The starting design was a nanobody directed at KdpE, the response regulator of the KDP operon two-component system, from Bacillota.

Target sequence: MKFNDLVIDLSQRSVILGGERVKLTPTEYDLLKILATNADKVITQRQLLQQVWGGHHSESESHYLRVYNSHLRKKLEEDPTRPKLIVTESGIGYRFVTPE

Starting nanobody: EVQLVESGGGLVQPGGSLRLSCAASGRSLSTPIMAWFRQAPGQEREFVAGITWRKGTTLYADSVRGRFTNSRDNSKNTLYLQMNSLRAEDTAVYYCAALSGRRLLEEITVSTIDYWGQGTLVTVSS

Modelled complex:
Amino acid sequence: MKFNDLVIDLSQRSVILGGERVKLTPTEYDLLKILATNADKVITQRQLLQQVWGGHHSESESHYLRVYNSHLRKKLEEDPTRPKLIVTESGIGYRFVTPE
Amino acid sequence: EVQLVESGGGLVQPGGSLRLSCAASGRSLSTPIMAWFRQAPGQEREFVAGITWRKGTTLYADSVRGRFTNSRDNSKNTLYLQMNSLRAEDTAVYYCAALSGRRLLEEITVSTIDYWGQGTLVTVSS
């Protein structure tokens, strides 16, 4: 998968941004994969928790998503405090935004 | 398409300095890596310096490290090569290059380049 200078290699489970490797933990990669595979769609917090950590998680565990999305933003966004790639949909979930 | 136009080449004495420019019209995020190569008479093109556009991370051939500085100007879409302490063995045609693929900076080779400039001649002679 390629989004401008972001390259996600599903076979090697690797990420390249702007010609440089991005080191992701397995959980960070899994979260990115789910978001990017569903680009431009809102994925609910519950759906993300279930797909990344399995069906044992409750709504009270939304802090995992906040932590891991913060990690992804620090590694992938030009400005993590003003994300353009991984956007929060308040009260609902997250959306990966394809570049125009 | 991406068009690369080099300038700034010329004749210079050993120990002198020269700054090359590469105007990269049509360049976008789809070409995240740019590079300088050079070719001396009778030789193969060889890597000189590479740079990532997003972070400005640079990579240099051992023969030029410490003497050459690769940089870019986002507002002018221009790549620069500052060449100091020039030597006779630096005499070559210098080429600007860009990659549009899924390559890493350290994977730059002649065969991975997608766009080449026409070249600018640098002659280092007493």
């Amino acid at each position: 998968m390629k989004f401008n200078d972001l390259v996600i290699d599903l076979s090697q489970r690797s990420v390249i941004l702007g010609g440089e490797r991005v080191k992701l933990t397995p959980t960070e990669y899994d979260l990115l994969k789910i978001l990017a595979t569903n680009a431009d769609k809102v994925i609910t917090q519950r759906q993300l928790l279930q797909q990344v950590w399995g069906g044992h998680h409750s709504e009270s565990e939304s802090h995992y998503l906040r932590v891991y999305n913060s990690h992804l933003r620090k590694k992938l966004e030009e400005d993590p405090t003003r994300p353009k790639l991984i956007v929060t949909e308040s009260g609902i979930g997250y959306r990966f935004v394809t570049p125009e | 398409e991406v068009q690369l136009v080099e300038s700034g080449g010329g004749l210079v004495q050993p120990g002198g300095s020269l700054r090359l420019s590469c105007a990269a019209s049509g360049r976008s995020l789809s070409t995240p890596i740019m590079a300088w190569f050079r070719q001396a008479p009778g030789q193969e093109r060889e890597f000189v310096a590479g740079i990532t556009w997003r972070k400005g991370t640079t990579l240099y051939a051992d023969s030029v490290r410490g003497r050459f500085t690769n940089s870019r100007d986002n507002s002018k879409n221009t790549l620069y090569l500052q060449m100091n302490s020039l030597r006779a063995e630096d005499t070559a045609v210098y080429y600007c290059a860009a990659l549009s693929g899924r390559r890493l900076l350290e994977e730059i080779t002649v065969s991975t380049i997608d766009y080449w400039g026409q070249g600018t001649l640098v002659t280092v002679s007493s």

All structures and outcomes here were computational predictions, not measurements. Residues are numbered sequentially along each chain, without an antibody scheme, and belong to the nanobody unless assigned to the target.

The nanobody sat around the target's Gly18 to Arg21 loop. In CDR1, Leu29 lay against target Asn4 and Asp5, Pro32 against target Asp5 and Gly18, and Ile33 against target Gly19. In CDR2, Thr52 and Thr57 hydrogen-bonded to target Glu20, while Arg54 formed a salt bridge with target Asp5. In CDR3, Arg102 met target Val7, Leu104 covered target Ile16, Glu20 and Arg21, and Leu105 shared a backbone hydrogen bond with target Gly19. Each trial mutated the parent, meaning the best design so far.

## Trial 1: positions 52 and 105

Mutating threonine 52 to asparagine and leucine 105 to aspartate was predicted to weaken binding greatly. No reliable pose emerged. Asparagine may have fitted poorly beside target Glu20, and aspartate brought negative charge near the same loop.

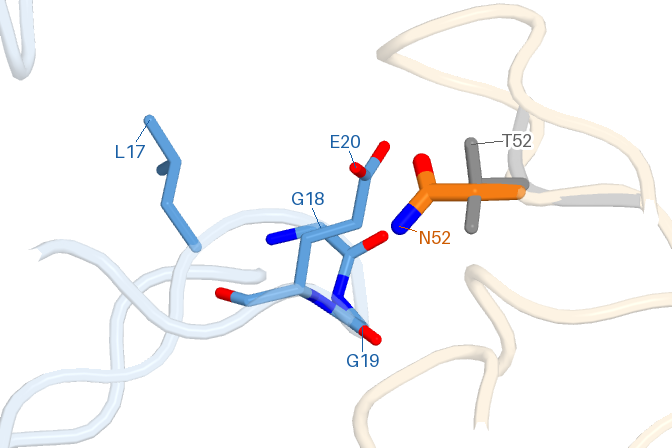
Threonine 52 to asparagine, overlaid on the parent's pose near target Gly19 and Glu20, with the old side chain gray, the new one orange and target residues blue. In every panel, a dashed line is a polar contact in that particular model; a bond that most other predictions lack is treated as absent in the text.

## Trial 2: positions 57 and 104

With threonine 57 to arginine and leucine 104 to glutamine, the nanobody was predicted to bind more weakly. Arg57 replaced a hydrogen bond to target Glu20 with a salt bridge, while Gln104 kept target Ile16 and Arg21 but lost target Glu20. The new charge pair apparently did not repay what was lost.

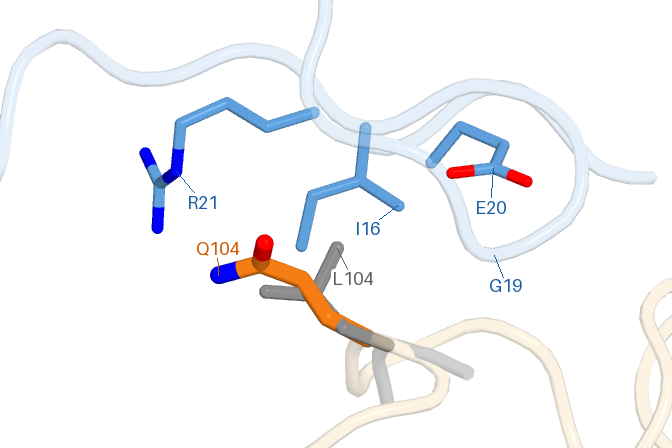
Leucine 104 to glutamine, beside target Ile16, Glu20 and Arg21.

## Trial 3: positions 31 and 103

Threonine 31 to valine and arginine 103 to tyrosine were predicted to be tolerated, without gain, and were not kept. Position 31 made no steady contact in either form, and position 103 only grazed target Ile16 and Gly19, so little was probably at stake.

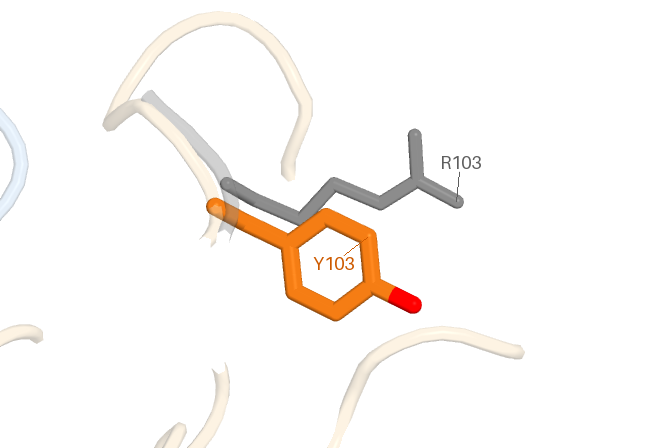
Arginine 103 to tyrosine, with no target residue near enough to draw.

## Trial 4: positions 101 and 104

Changing glycine 101 to lysine and leucine 104 to threonine was predicted to be damaging. Where glycine had brushed target Lys2, Lys101 packed against target Lys2 and Val7 and hydrogen-bonded to the backbone of target Asn4. Thr104 exchanged target Glu20 for target Gly19. Bringing two lysines together, or shortening residue 104, may have outweighed the added contacts.

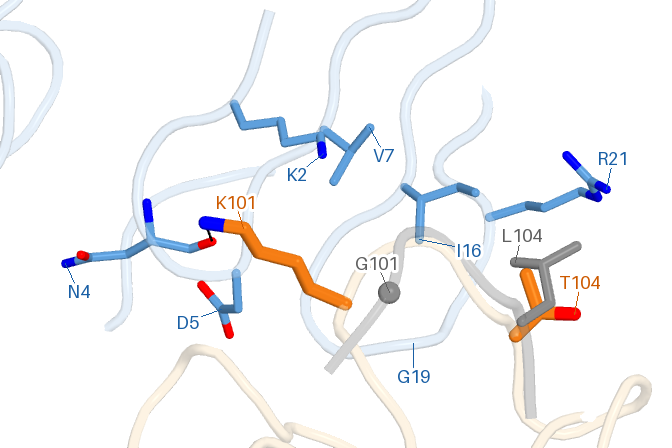
Glycine 101 to lysine and leucine 104 to threonine, near target Lys2, Val7 and Ile16.

## Trial 5: positions 55 and 106

Lysine 55 to tryptophan, together with glutamate 106 to arginine, was predicted to weaken binding sharply. The variant could not be placed with confidence. Lys55 had only skimmed target Glu20 and Glu106 had no steady partner, so the contacts did not explain the loss.

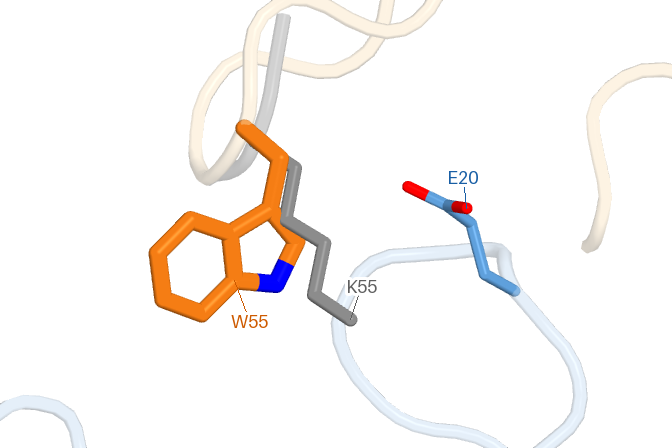
Lysine 55 to tryptophan, overlaid on the parent's pose beside target Glu20.

## Trial 6: positions 52 and 54

The variant carrying threonine 52 to histidine and arginine 54 to asparagine was predicted to bind far more weakly, and its pose was uncertain. The original residues had engaged target Glu20 and Asp5 respectively. A ring at 52 may have crowded the loop, and the short, neutral Asn54 could not form a salt bridge.

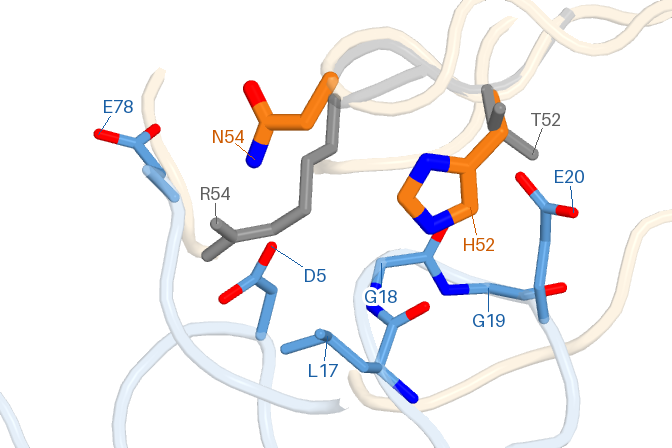
Threonine 52 to histidine and arginine 54 to asparagine, overlaid on the parent's pose near target Asp5 and Glu20.

## Trial 7: positions 32 and 52

Proline 32 to leucine with threonine 52 to serine was predicted to weaken binding. Leu32 scarcely reached target Asp5, and Ser52 hydrogen-bonded to the backbone of target Gly18 instead of target Glu20. The pose shifted: Arg27 and Thr31 engaged target Asp5, Arg54 lost its salt bridge there, and Leu29 left target Asn4. Either mutation could have driven this.

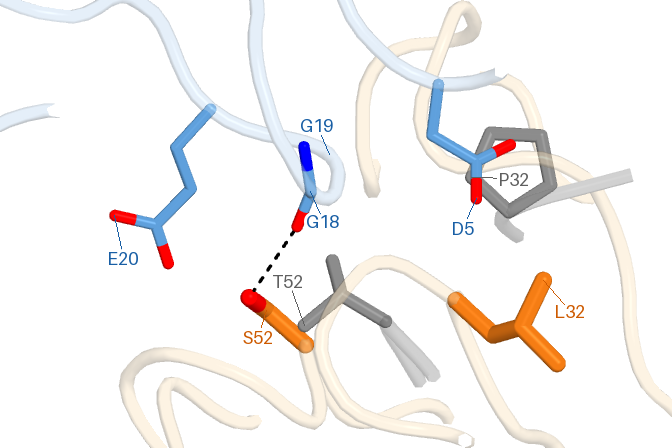
Proline 32 to leucine and threonine 52 to serine, with target Asp5, Gly18 and Glu20.

## Trial 8: positions 33 and 104

Mutating isoleucine 33 to arginine and leucine 104 to tyrosine was predicted to be severely damaging. No dependable pose remained. Both aliphatic residues had rested on the target loop, which may have lacked room for larger, more polar replacements.

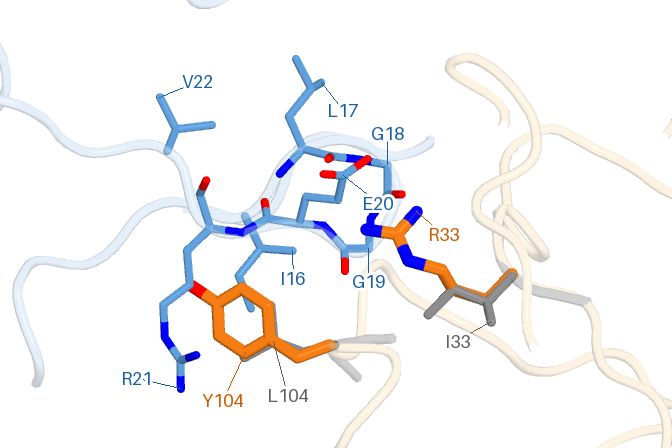
Isoleucine 33 to arginine and leucine 104 to tyrosine, overlaid on the parent's pose along target Ile16 to Val22.

## Trial 9: positions 101 and 104

Glycine 101 to leucine and leucine 104 to threonine were predicted to leave binding about unchanged, and the parent stayed. Leu101 gained packing against target Lys2, Asp5 and Val7, Thr104 touched target Ile16 and Gly19, and Pro32 lost target Asp5. Only residue 101 differed from trial 4, suggesting that this patch accepted a hydrophobic side chain more readily than a positive one.

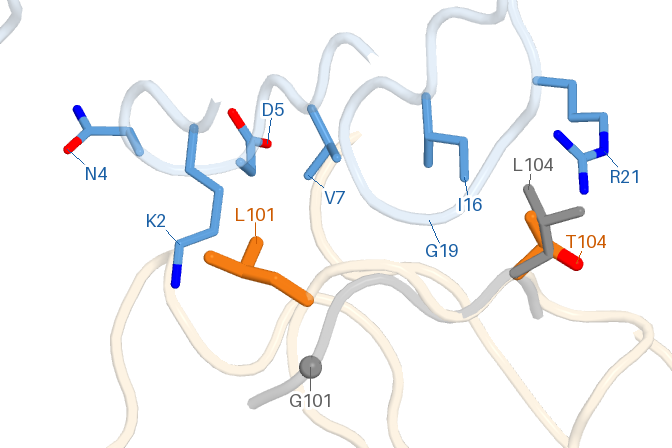
Glycine 101 to leucine and leucine 104 to threonine, near target Lys2, Val7 and Ile16.

## Trial 10: positions 33 and 52

Isoleucine 33 to serine plus threonine 52 to asparagine was predicted to weaken binding greatly. With no trustworthy pose, the cause could only be inferred: serine probably left target Gly19 less covered, while asparagine may have disturbed the fit against target Glu20.

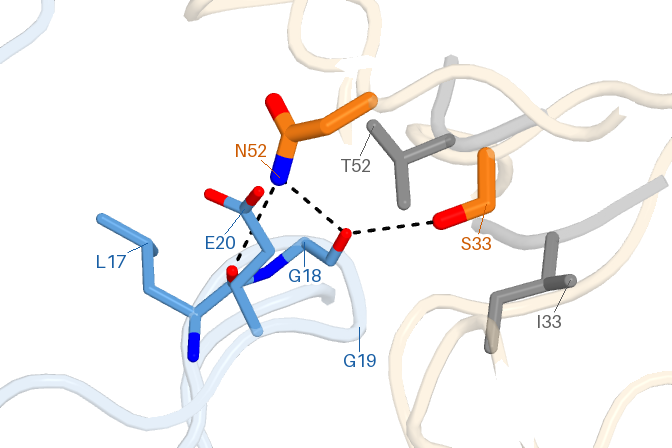
Isoleucine 33 to serine and threonine 52 to asparagine, beside target Gly19 and Glu20.

## Trial 11: positions 104 and 107

After mutation of leucine 104 to arginine and glutamate 107 to tyrosine, much weaker binding was predicted. The pose was unresolved. Glu107 had made no lasting contact, whereas Leu104 had lain against target Arg21, where another arginine might have been repelled.

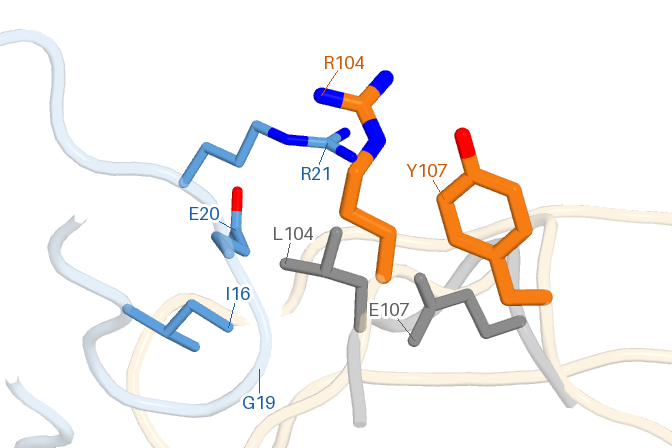
Leucine 104 to arginine and glutamate 107 to tyrosine, overlaid on the parent's pose near target Ile16 and Arg21.

## Trial 12: positions 52 and 57

Threonine 52 to asparagine and threonine 57 to tyrosine were predicted to be highly damaging. The variant had no reliable placement. Both compact hydrogen-bond partners of target Glu20 had been replaced, probably by shapes less suited to that space.

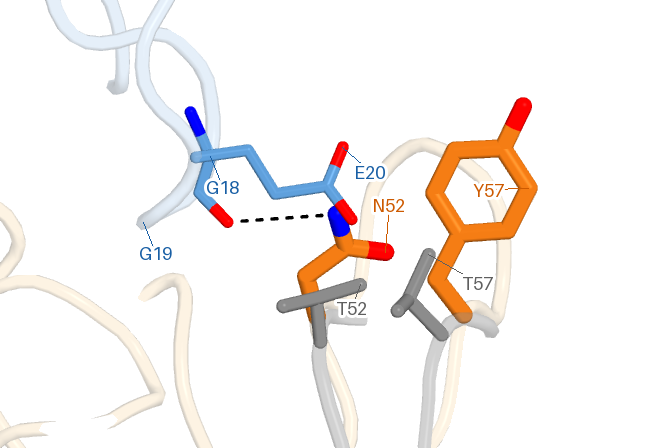
Threonine 52 to asparagine and threonine 57 to tyrosine, around target Glu20.

## Trial 13: positions 103 and 104

The combination of arginine 103 to glutamine and leucine 104 to glutamate was predicted to bind more weakly. Position 103 remained marginal. Glu104 gained a salt bridge with target Arg21 but lost contact with target Glu20, whose like charge may have made it a poor substitute for leucine.

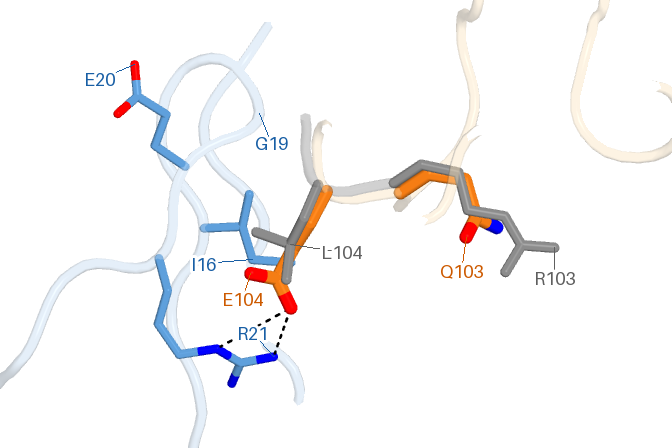
Arginine 103 to glutamine and leucine 104 to glutamate, with target Ile16, Glu20 and Arg21.

## Trial 14: positions 54 and 104

Changing arginine 54 to histidine and leucine 104 to phenylalanine was predicted to weaken binding severely, leaving no credible pose. Histidine, shorter and mostly neutral, was unlikely to preserve the salt bridge to target Asp5. Phenylalanine remained hydrophobic but may have been too bulky beside target Ile16.

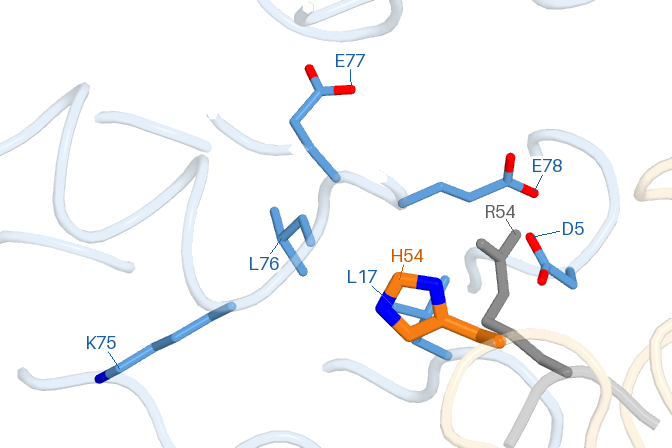
Arginine 54 to histidine, near target Asp5, Leu17 and Glu78.

## Trial 15: positions 32 and 102

Proline 32 to glycine with arginine 102 to alanine was predicted to strengthen binding, and this variant became the parent. Gly32 kept only a glancing contact with target Gly18, and Ala102 met target Lys2 rather than target Val7. Gly101 gained backbone hydrogen bonds with target Gly18 and Gly19, and Thr52 added packing on target Gly19. Trimming one or both residues plausibly let the backbones approach more closely.

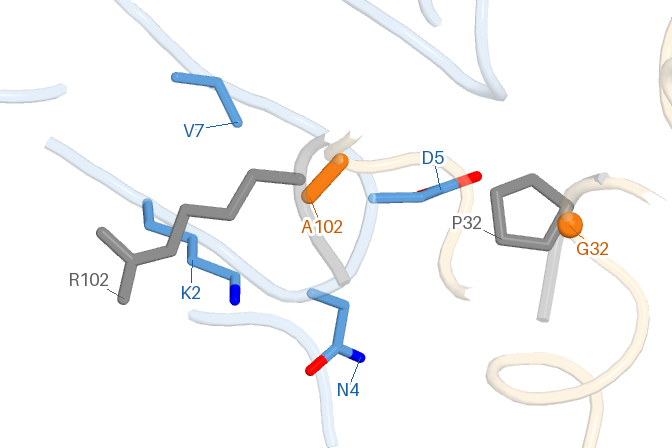
Proline 32 to glycine and arginine 102 to alanine, with the earlier nanobody overlaid on the new pose near target Lys2, Asp5 and Val7.

## Trial 16: positions 54 and 104

Arginine 54 to leucine and leucine 104 to tryptophan were predicted to be very damaging. No pose could be assigned confidently. In this parent Arg54 bridged target Asp5 and Glu78, which an uncharged leucine could not do, and tryptophan may have overfilled the site at 104.

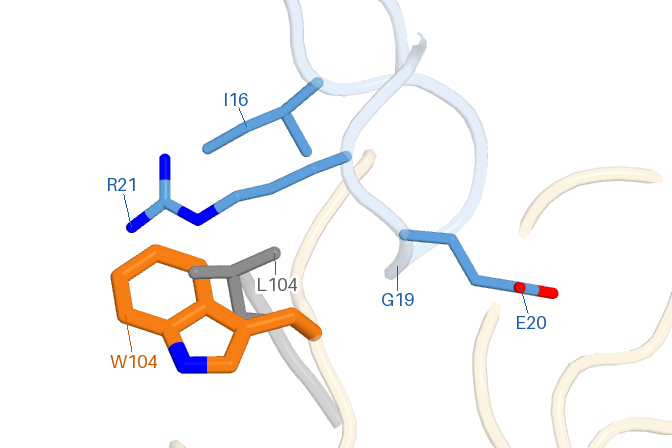
Leucine 104 to tryptophan, overlaid on the parent's pose beside target Ile16, Glu20 and Arg21.

## Trial 17: positions 28 and 32

With serine 28 to asparagine and glycine 32 to leucine, the nanobody was predicted to bind more tightly, and both mutations were carried forward. Asn28 only brushed target Glu100 and Leu32 had no steady contact, but Ser30 gained a hydrogen bond to target Glu78. The benefit may have come indirectly, through the shape of CDR1.

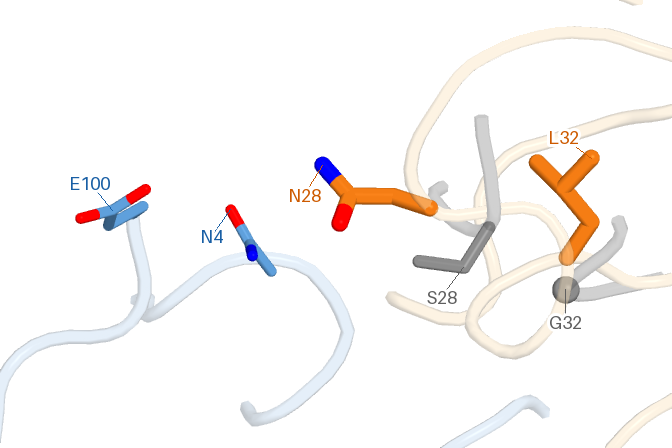
Serine 28 to asparagine and glycine 32 to leucine, with target Asn4 and Glu100.

## Trial 18: positions 52 and 102

Mutating threonine 52 to serine and alanine 102 to glycine was predicted to weaken binding greatly. Ser52 again turned to the backbone of target Gly18, giving up target Gly19 and Glu20. Gly102 lost target Lys2, and the backbone hydrogen bonds of Gly101 disappeared. Each mutation removed just a methyl group, perhaps loosening the fit that had aligned the backbones.

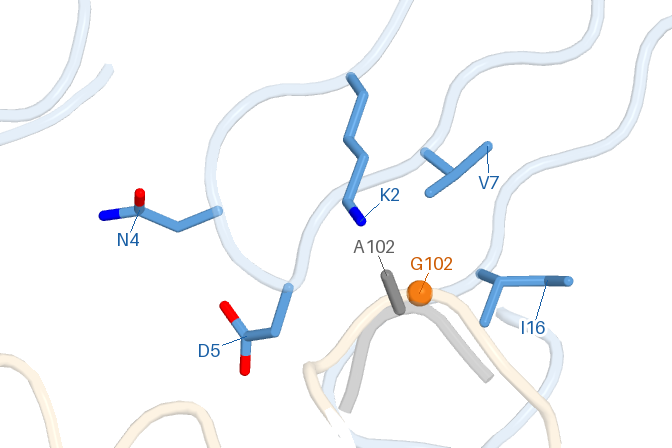
Alanine 102 to glycine, near target Lys2, Val7 and Ile16.

## Trial 19: positions 30 and 52

Serine 30 to phenylalanine and threonine 52 to alanine were predicted to be tolerated but no better, so the parent was retained. Phe30 traded a hydrogen bond for packing on target Glu77 and Glu78, and Ala52 touched target Glu20 without bonding to it. Arg54 lost both salt bridges, possibly offset by new bonds from Arg27 and Thr31 to target Asp5 and from Asn28 to target Glu78.

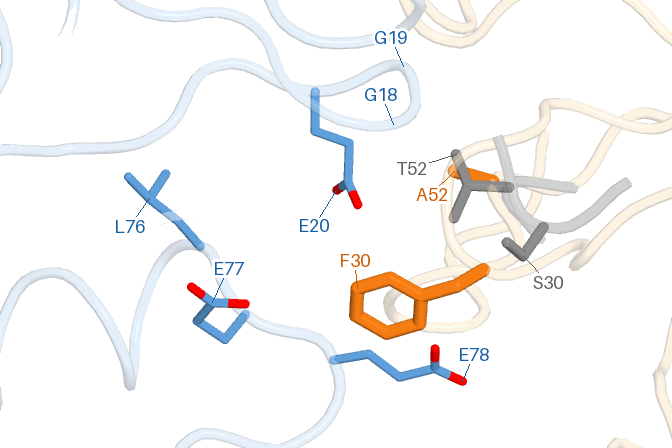
Serine 30 to phenylalanine and threonine 52 to alanine, with target Glu20, Glu77 and Glu78.

## The final design and its interface

The best design came from trial 17 and differed from the start by serine 28 to asparagine, proline 32 to leucine and arginine 102 to alanine. It was predicted to bind far more tightly than the start, with moderate confidence in the modelled interface.

Final nanobody: EVQLVESGGGLVQPGGSLRLSCAASGRNLSTLIMAWFRQAPGQEREFVAGITWRKGTTLYADSVRGRFTNSRDNSKNTLYLQMNSLRAEDTAVYYCAALSGARLLEEITVSTIDYWGQGTLVTVSS

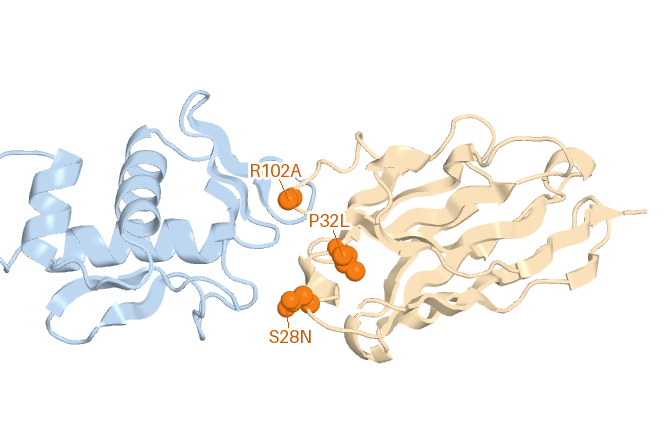
The final complex, with the target pale blue, the nanobody pale orange and side chains that differ from the start as orange spheres.

The predictions favored a close fit around the target's Gly18 to Arg21 loop, with backbone hydrogen bonds from Gly101 and Leu105, a small alanine at 102, and aliphatic packing from Ile33 and Leu104. Polar partners completed the interface: Thr52 and Thr57 for target Glu20, Arg54 for target Asp5 and Glu78, Ser30 for target Glu78, and Glu106 for target Arg21. The Thr52 hydrogen bond and Arg54 salt bridges appeared replaceable in one variant where CDR1 gained bonds of its own.

Because mutations came in pairs, most single-residue preferences remained inferences. Within that limit, the predictions favored keeping threonine, or possibly alanine, at 52 and avoiding serine, asparagine and histidine there. They also argued against shorter, uncharged residues at 54, aromatic or charged residues at 104, and new salt bridges gained at the expense of close packing on the target loop.